Mutational analysis of a minibinder against the CASTOR RCK domain

The target was the RCK N-terminal domain of the probable ion channel CASTOR from Oryza sativa subsp. japonica.

Target sequence: PERILFCGWRRDMEDMIMVLDAFLAPGSELWMFNDVPEMDRERKLIDGGLDFSRLENITLVHREGNAVIRRHLESLPLESFDSILILADESVEDSAIQADSRSLATLLLIRDIQAKRLPFREAMVSHVTRGSFCEGSWIGEMQQASDKSVIISEILDPRTKNLLSVSKISDYVL

Starting binder sequence: GKIYVIFEGKSITRFLEIDEDLSDEEIDRAFDEFKREFAGASESDKKNLRIYLALIRRRIEKKRQ

Backbone model:
């Protein structure tokens, strides 16, 4: 069984749920993290044609929160997910700038939270107190978190991949 | 329209661009090319890739309706 996290409420979410149910092993979980109230979620899914009695393999786990607020993401067991999908939320789908800014912020926050939870965090603090290694150490933590899982992020403007590359390069050099 | 996706993790960032207007055969070729970038990945990562590619295909099929 697998544990999947969706950040955001994308248009046609019911189709995504039906595809996941067909692919995932029995007992798998789909965690849906976004700011849509749970009662509205069930109504939207039913209106889109989802029959909850036909879900054979997955359990839906509803979590409410804002993915660009660190404190809200910290409520999630981010290290336990087999895959994390950051979706272009329908509330911002008409603005590539807003949608992509949120997606990149969420991606970087998740990786930073994951990195801060790694078992080598105490060794990093000791290394920093010797005073010569802060930027490389943070990038090393991010890389270790990245090595354990894949994050999939929908973007609306292909140029956004360049912003991610520049951001990582800037963080590494600085 | 086009669909853009970033796959971040496991030592590299990968980018998928897929045109919603492609035929089924063109989609199959594009997915096969992208899958080759994951040839060395773990079985779990390959499954996650297949799941997301199925999500993209469903999205394209829905638009055709």
């Amino acid at each position: 069984p697998e544990r999947i996290l969706f950040c955001g409420w994308r248009r046609d979410m019911e189709d995504m749920i039906m595809v996941l149910d067909a692919f995932l092993a029995p007992g798998s979980e789909l965690w849906m993290f976004n700011d849509v109230p749970e009662m509205d979620r069930e109504r939207k899914l039913i209106d889109g044609g989802l029959d909850f009695s036909r879900l054979e393999n997955i359990t839906l786990v509803h979590r409410e929160g804002n993915a660009v607020i660190r404190r809200h993401l910290e409520s999630l067991p981010l290290e336990s997910f087999d895959s994390i999908l950051i979706l272009a939320d329908e509330s911002v789908e008409d603005s590539a700038i807003q949608a992509d800014s949120r997606s990149l912020a969420t991606l970087l926050l998740i990786r930073d939270i994951q990195a801060k939870r790694l078992p080598f965090r105490e060794a990093m603090v000791s290394h920093v107190t010797r005073g010569s290694f802060c930027e490389g150490s943070w990038i090393g933590e991010m890389q270790q978190a990245s090595d354990k899982s894949v994050i999939i992020s929908e973007i609306l403007d292909p140029r956004t991949k360049n912003l991610l590359s520049v951001s990582k390069i800037s963080d590494y050099v600085l | 329209g086009k669909i853009y996706v970033i796959f971040e993790g496991k030592s590299i960032t990968r980018f998928l661009e897929i045109d919603e207007d492609l035929s089924d055969e063109e989609i199959d070729r594009a997915f096969d090319e992208f899958k080759r970038e994951f040839a060395g990945a773990s079985e779990s990562d390959k499954k996650n890739l297949r799941i997301y590619l199925a999500l993209i295909r469903r999205r394209i099929e829905k638009k055709r309706q």

All structures and binding outcomes described here were computed rather than measured.

1. The first variant changed binder aspartate 45 to tyrosine and tyrosine 52 to phenylalanine, both in helix 2. Asp45 had grazed target Val150, while Tyr52 had rested on target Leu85 and Ile152 and hydrogen-bonded to Glu154. Predicted binding was essentially unchanged, so the starting design remained the parent sequence. Tyr45 packed against Val150, and Phe52 kept both hydrophobic contacts, suggesting that the lost hydrogen bond was dispensable or compensated.

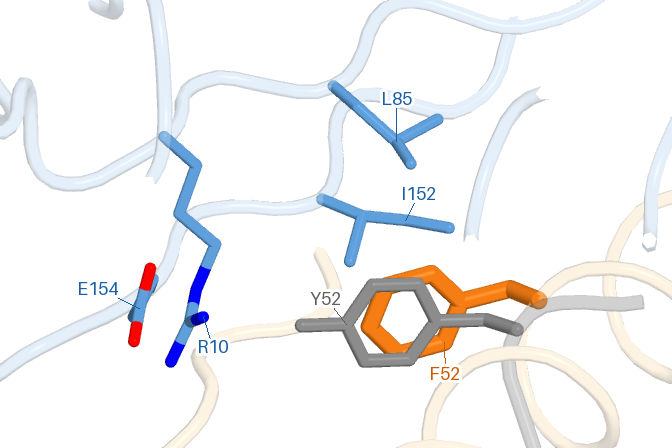
Tyrosine 52 to phenylalanine, with the old side chain in gray, the new in orange, and target Arg10, Leu85, Ile152 and Glu154 in blue. In every panel, a dashed line is a polar contact in that particular model; the text goes by what most predictions agree on, which may be fewer bonds.

2. In the binder loop after strand 1, glycine 9 was mutated to glutamine and serine 11 to tyrosine. Gly9 had lightly contacted target Arg111, Ser146, Ser149 and Val150, and Ser11 had hydrogen-bonded to target Asp147. The variant came out level in the prediction and was set aside. Gln9 bonded to the Asp147 backbone and the Tyr11 backbone to target Lys168, but lost hydrogen bonds to Ser146 may have offset these gains.

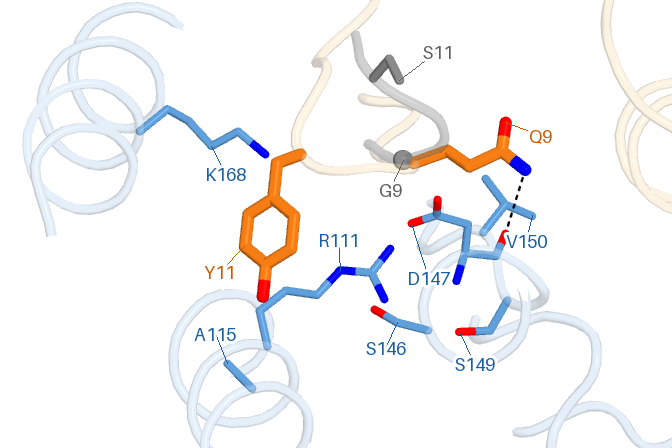
Glycine 9 to glutamine and serine 11 to tyrosine, near target Ser146, Asp147, Val150 and Lys168.

3. Binder arginine 50, which only brushed target Phe23 from helix 2, was changed to glutamate. Expected affinity stayed about the same, and the parent sequence was retained. Glu50 was equally peripheral, which probably explained why reversing the charge mattered so little.

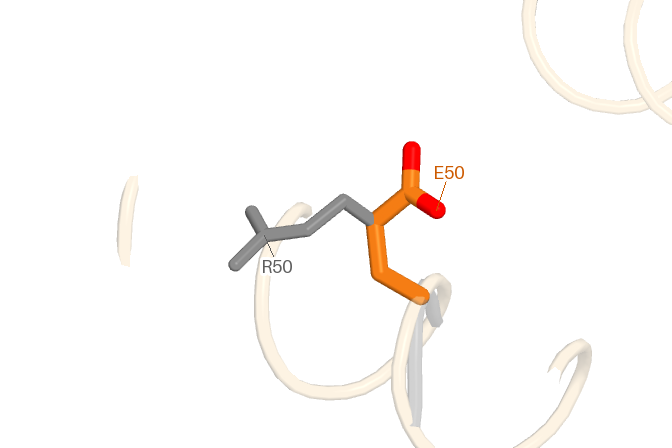
Arginine 50 to glutamate, with no target residue near enough to be drawn.

4. This variant combined lysine 10 to proline in the binder loop with lysine 47 to arginine in helix 2. Lys10 had formed a backbone hydrogen bond with target Ser146 and lain along Asp147 to Val150, while Lys47 had made a salt bridge with target Glu2. The variant was predicted to bind far more tightly and became the parent sequence. Pro10 contacted only Val150, against which binder Phe7 and Asn48 now also packed. Arg47 kept the salt bridge and added a hydrogen bond to the backbone of target Phe23. Proline restricts backbone motion and may have held the loop in a favorable shape, although this variant could not separate the two mutations.

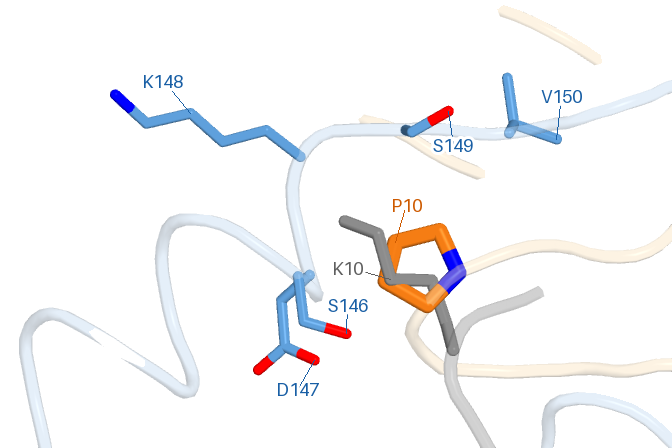
Lysine 10 to proline, beside target Ser146 through Val150.

5. Glutamate 8 in binder strand 1 was shortened to aspartate. It had paired with the backbone of target Ile151 and held target Arg111 through a salt bridge and a hydrogen bond. The variant matched the parent sequence in silico and was not adopted. Asp8 preserved these interactions and also reached target Lys148 and Val173, so either acidic side chain seemed to suit this basic site.

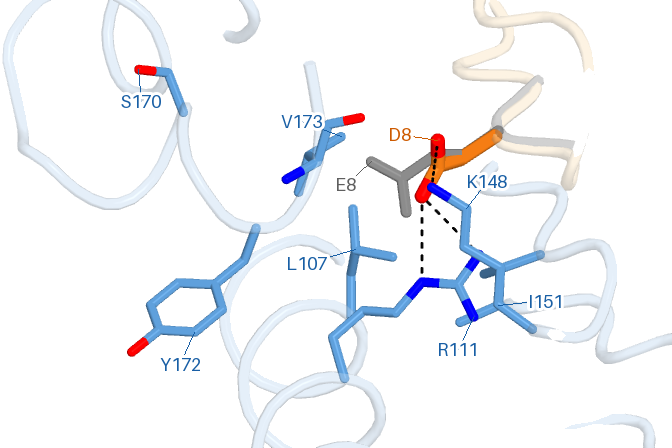
Glutamate 8 to aspartate, with target residues including Arg111, Lys148, Ile151 and Val173.

6. Two mutations were made in binder helix 2: serine 44 to asparagine and arginine 50 to glutamate. Ser44 had lacked a stable target contact, and Arg50 had skimmed target Phe23. The prediction hardly moved, and neither was carried forward. Asn44 only grazed target Val150, as Glu50 did Phe23, consistent with both lying at the margin of the interface.

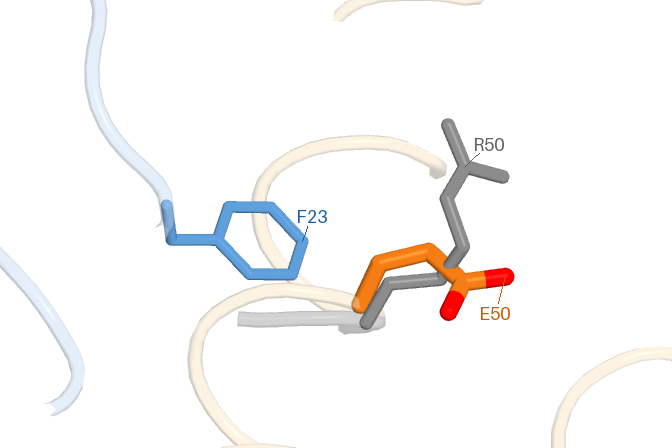
Arginine 50 to glutamate, near target Phe23.

7. In the same helix, arginine 50 was changed to aspartate and arginine 58 to alanine. Unlike the peripheral Arg50, Arg58 had packed against target Asp15 and Val19, forming a salt bridge with the former. Modelled binding was comparable, leaving the parent sequence in place. Ala58 lost the bridge and most of the packing, while Asp50 settled against target Phe23. Either the bridge contributed little, or new packing made up for it.

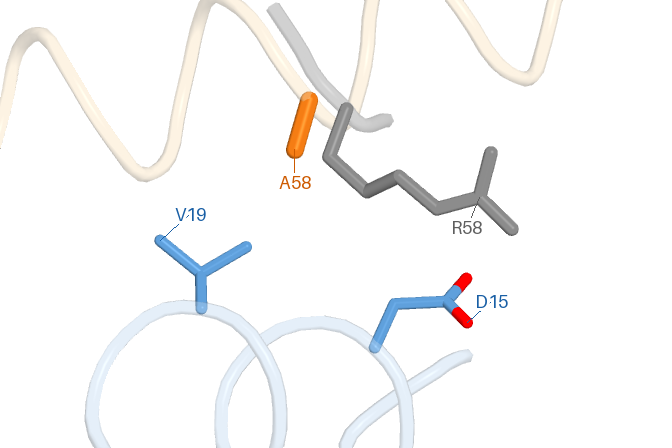
Arginine 58 to alanine, opposite target Asp15 and Val19.

8. Binder threonine 13, in strand 2, was mutated to histidine, and arginine 59, in helix 2, to aspartate. Thr13 had made no persistent contact, whereas Arg59 had sat near the like charge of target Arg10. With no appreciable change in expected affinity, the variant was dropped. His13 met target Tyr172, and Asp59 formed salt bridges with target Arg10 and Arg11. However, Asp59 also lay near target Asp12, perhaps exchanging one repulsion for another.

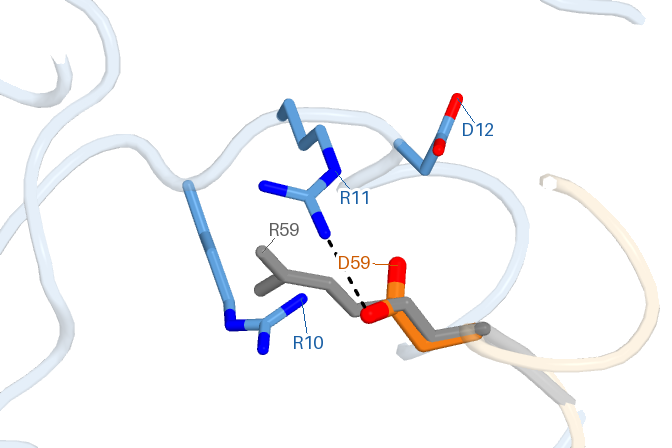
Arginine 59 to aspartate, with target Arg10, Arg11 and Asp12.

9. The next variant changed glutamate 8 to phenylalanine in binder strand 1 and asparagine 48 to lysine in helix 2. Glu8 had bonded to target Arg111 and Ile151, and Asn48 had rested on target Val150. The variant underperformed by a wide margin in silico and was discarded. The binder shifted on the target: Phe8 touched only Val150, Lys48 bonded to the backbones of target Asp82 and Lys148, and target Ile155 paired with binder Ile3 instead of Tyr4. Losing the acidic anchor may have let the strand slip, although Lys48 could also have been responsible.

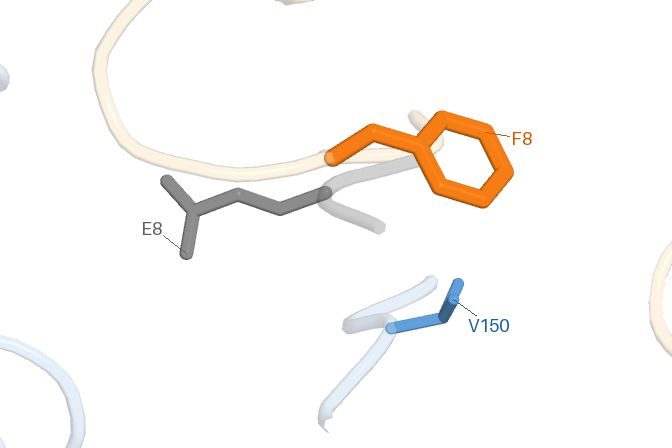
Glutamate 8 to phenylalanine near target Val150, with the old binder superimposed on the new pose.

10. Tyrosine 4 in binder strand 1 was mutated to arginine. It had paired with the backbone of target Ile155 and lain against Ile155, Leu156 and Pro158. The mutation was predicted to be neutral and was not kept. Arg4 maintained these contacts and added a hydrogen bond to the Leu156 backbone, suggesting that its long side chain could stand in for the ring.

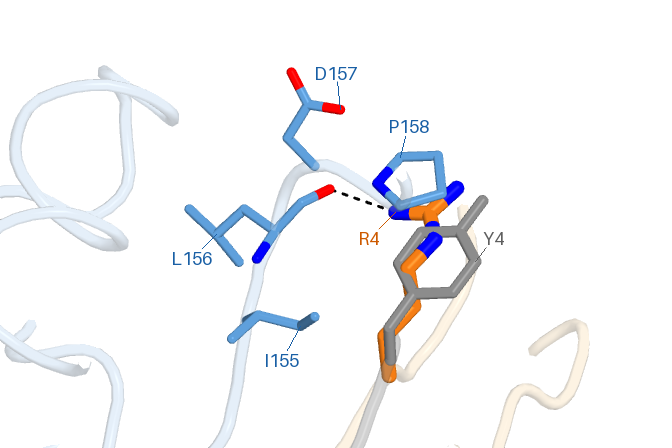
Tyrosine 4 to arginine, alongside target Ile155 through Pro158.

11. Leucine 55 in binder helix 2, which contacted target Met16, Val19 and Leu20, was changed to phenylalanine. This mutation was predicted to strengthen binding slightly and entered the parent sequence. Phe55 retained those partners and reached target Phe6 and Leu85, so the larger ring probably filled the hydrophobic pocket more completely.

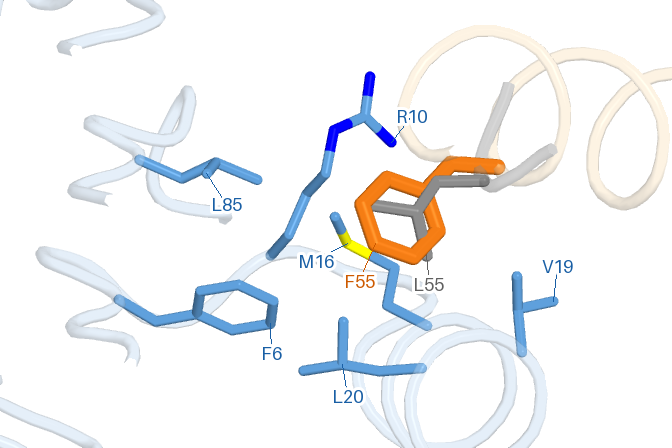
Leucine 55 to phenylalanine, among target Phe6, Met16, Val19, Leu20 and Leu85.

12. Phenylalanine 15 to tryptophan, in binder strand 2, was paired with arginine 47 to asparagine in helix 2. Phe15 had leaned on target Lys161, and Arg47 had bonded to target Glu2 and the Phe23 backbone. The variant performed much like the parent sequence in silico and was set aside. Trp15 spread onto target Ile155, Pro158 and Leu164, while Asn47 made only a hydrogen bond to Glu2. Broader packing may have balanced the lost salt bridge, or both changes may have mattered little.

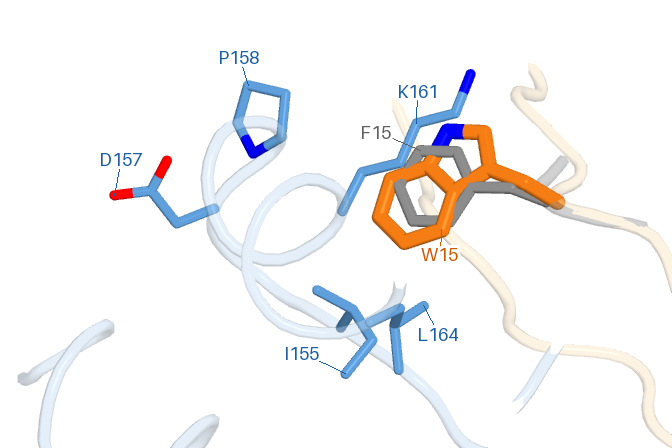
Phenylalanine 15 to tryptophan, near target Ile155, Pro158, Lys161 and Leu164.

13. Within binder strand 1, valine 5 was changed to phenylalanine and glutamate 8 to aspartate. Val5 had scarcely reached target Ile152 and Ser153, while Glu8 had engaged target Arg111, Lys168 and the Ile151 backbone. The variant came out slightly ahead in the prediction and became the parent sequence. Phe5 packed against Ile152, and Asp8 traded the Lys168 salt bridge for one with target Lys148. Because Asp8 alone had been neutral in variant 5, the added packing of Phe5 was the likelier cause, although Phe5 was never tested alone.

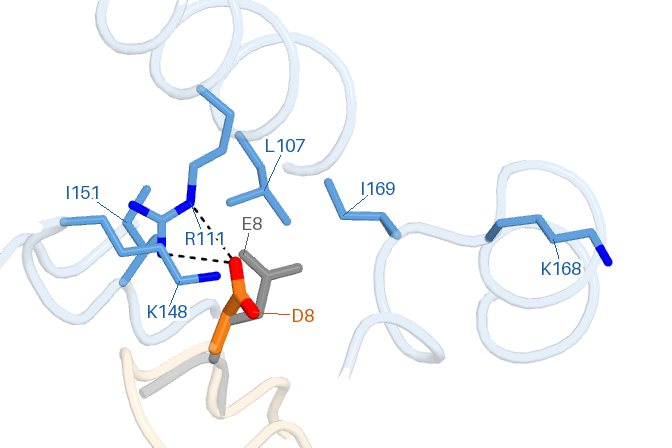
Glutamate 8 to aspartate, with target residues including Arg111, Lys148, Ile151 and Lys168.

14. Arginine 47 in binder helix 2, which bonded to target Glu2 and the Phe23 backbone, was returned to lysine. Predicted affinity was about equal, and the parent sequence kept arginine. Lys47 preserved the salt bridge but lost the hydrogen bond. This pointed to Pro10 as the main source of the gain in variant 4, although the surrounding sequence had since changed.

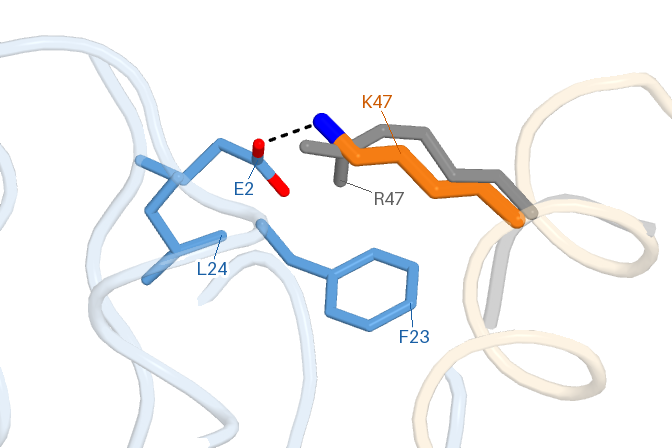
Arginine 47 to lysine, near target Glu2, Phe23 and Leu24.

The best design was variant 13, which differed from the start by binder Phe5, Asp8, Pro10, Arg47 and Phe55. It was predicted to bind far more tightly than the starting design, and its interface was modelled with confidence.

Final binder sequence: GKIYFIFDGPSITRFLEIDEDLSDEEIDRAFDEFKREFAGASESDKRNLRIYLAFIRRRIEKKRQ

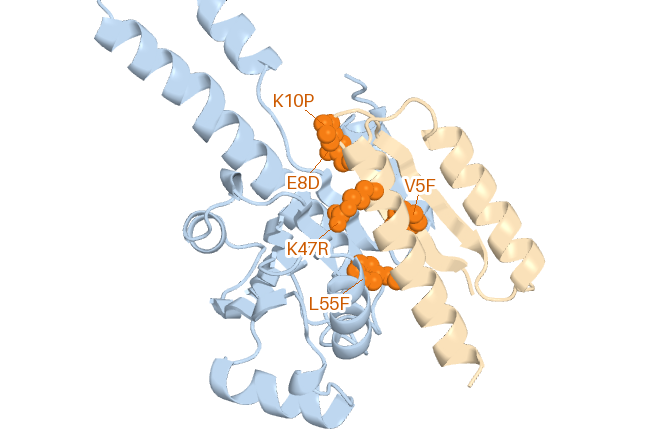
The final complex, with the target in pale blue, the binder in pale orange, and side chains that differ from the start as orange spheres.

Overall, the predictions favored a binder that paired a strand with the target and laid a helix across its hydrophobic surface. Binder positions 4, 6 and 8 made backbone hydrogen bonds to target Ile155, Ser153 and Ile151. The preferred strand carried an acidic residue at position 8, facing target Arg111, and probably benefited from an aromatic ring at 5 and a proline in the following loop at 10. On the helix, phenylalanine was slightly favored over leucine at 55, while a ring at 52 covered target Leu85 and Ile152, and either arginine or lysine at 47 paired with target Glu2. Altering charges at binder positions 50, 58 and 59 brought no predicted benefit. The change to avoid was a bulky nonpolar residue at 8 combined with lysine at 48, which shifted the strand pairing and was expected to reduce affinity sharply.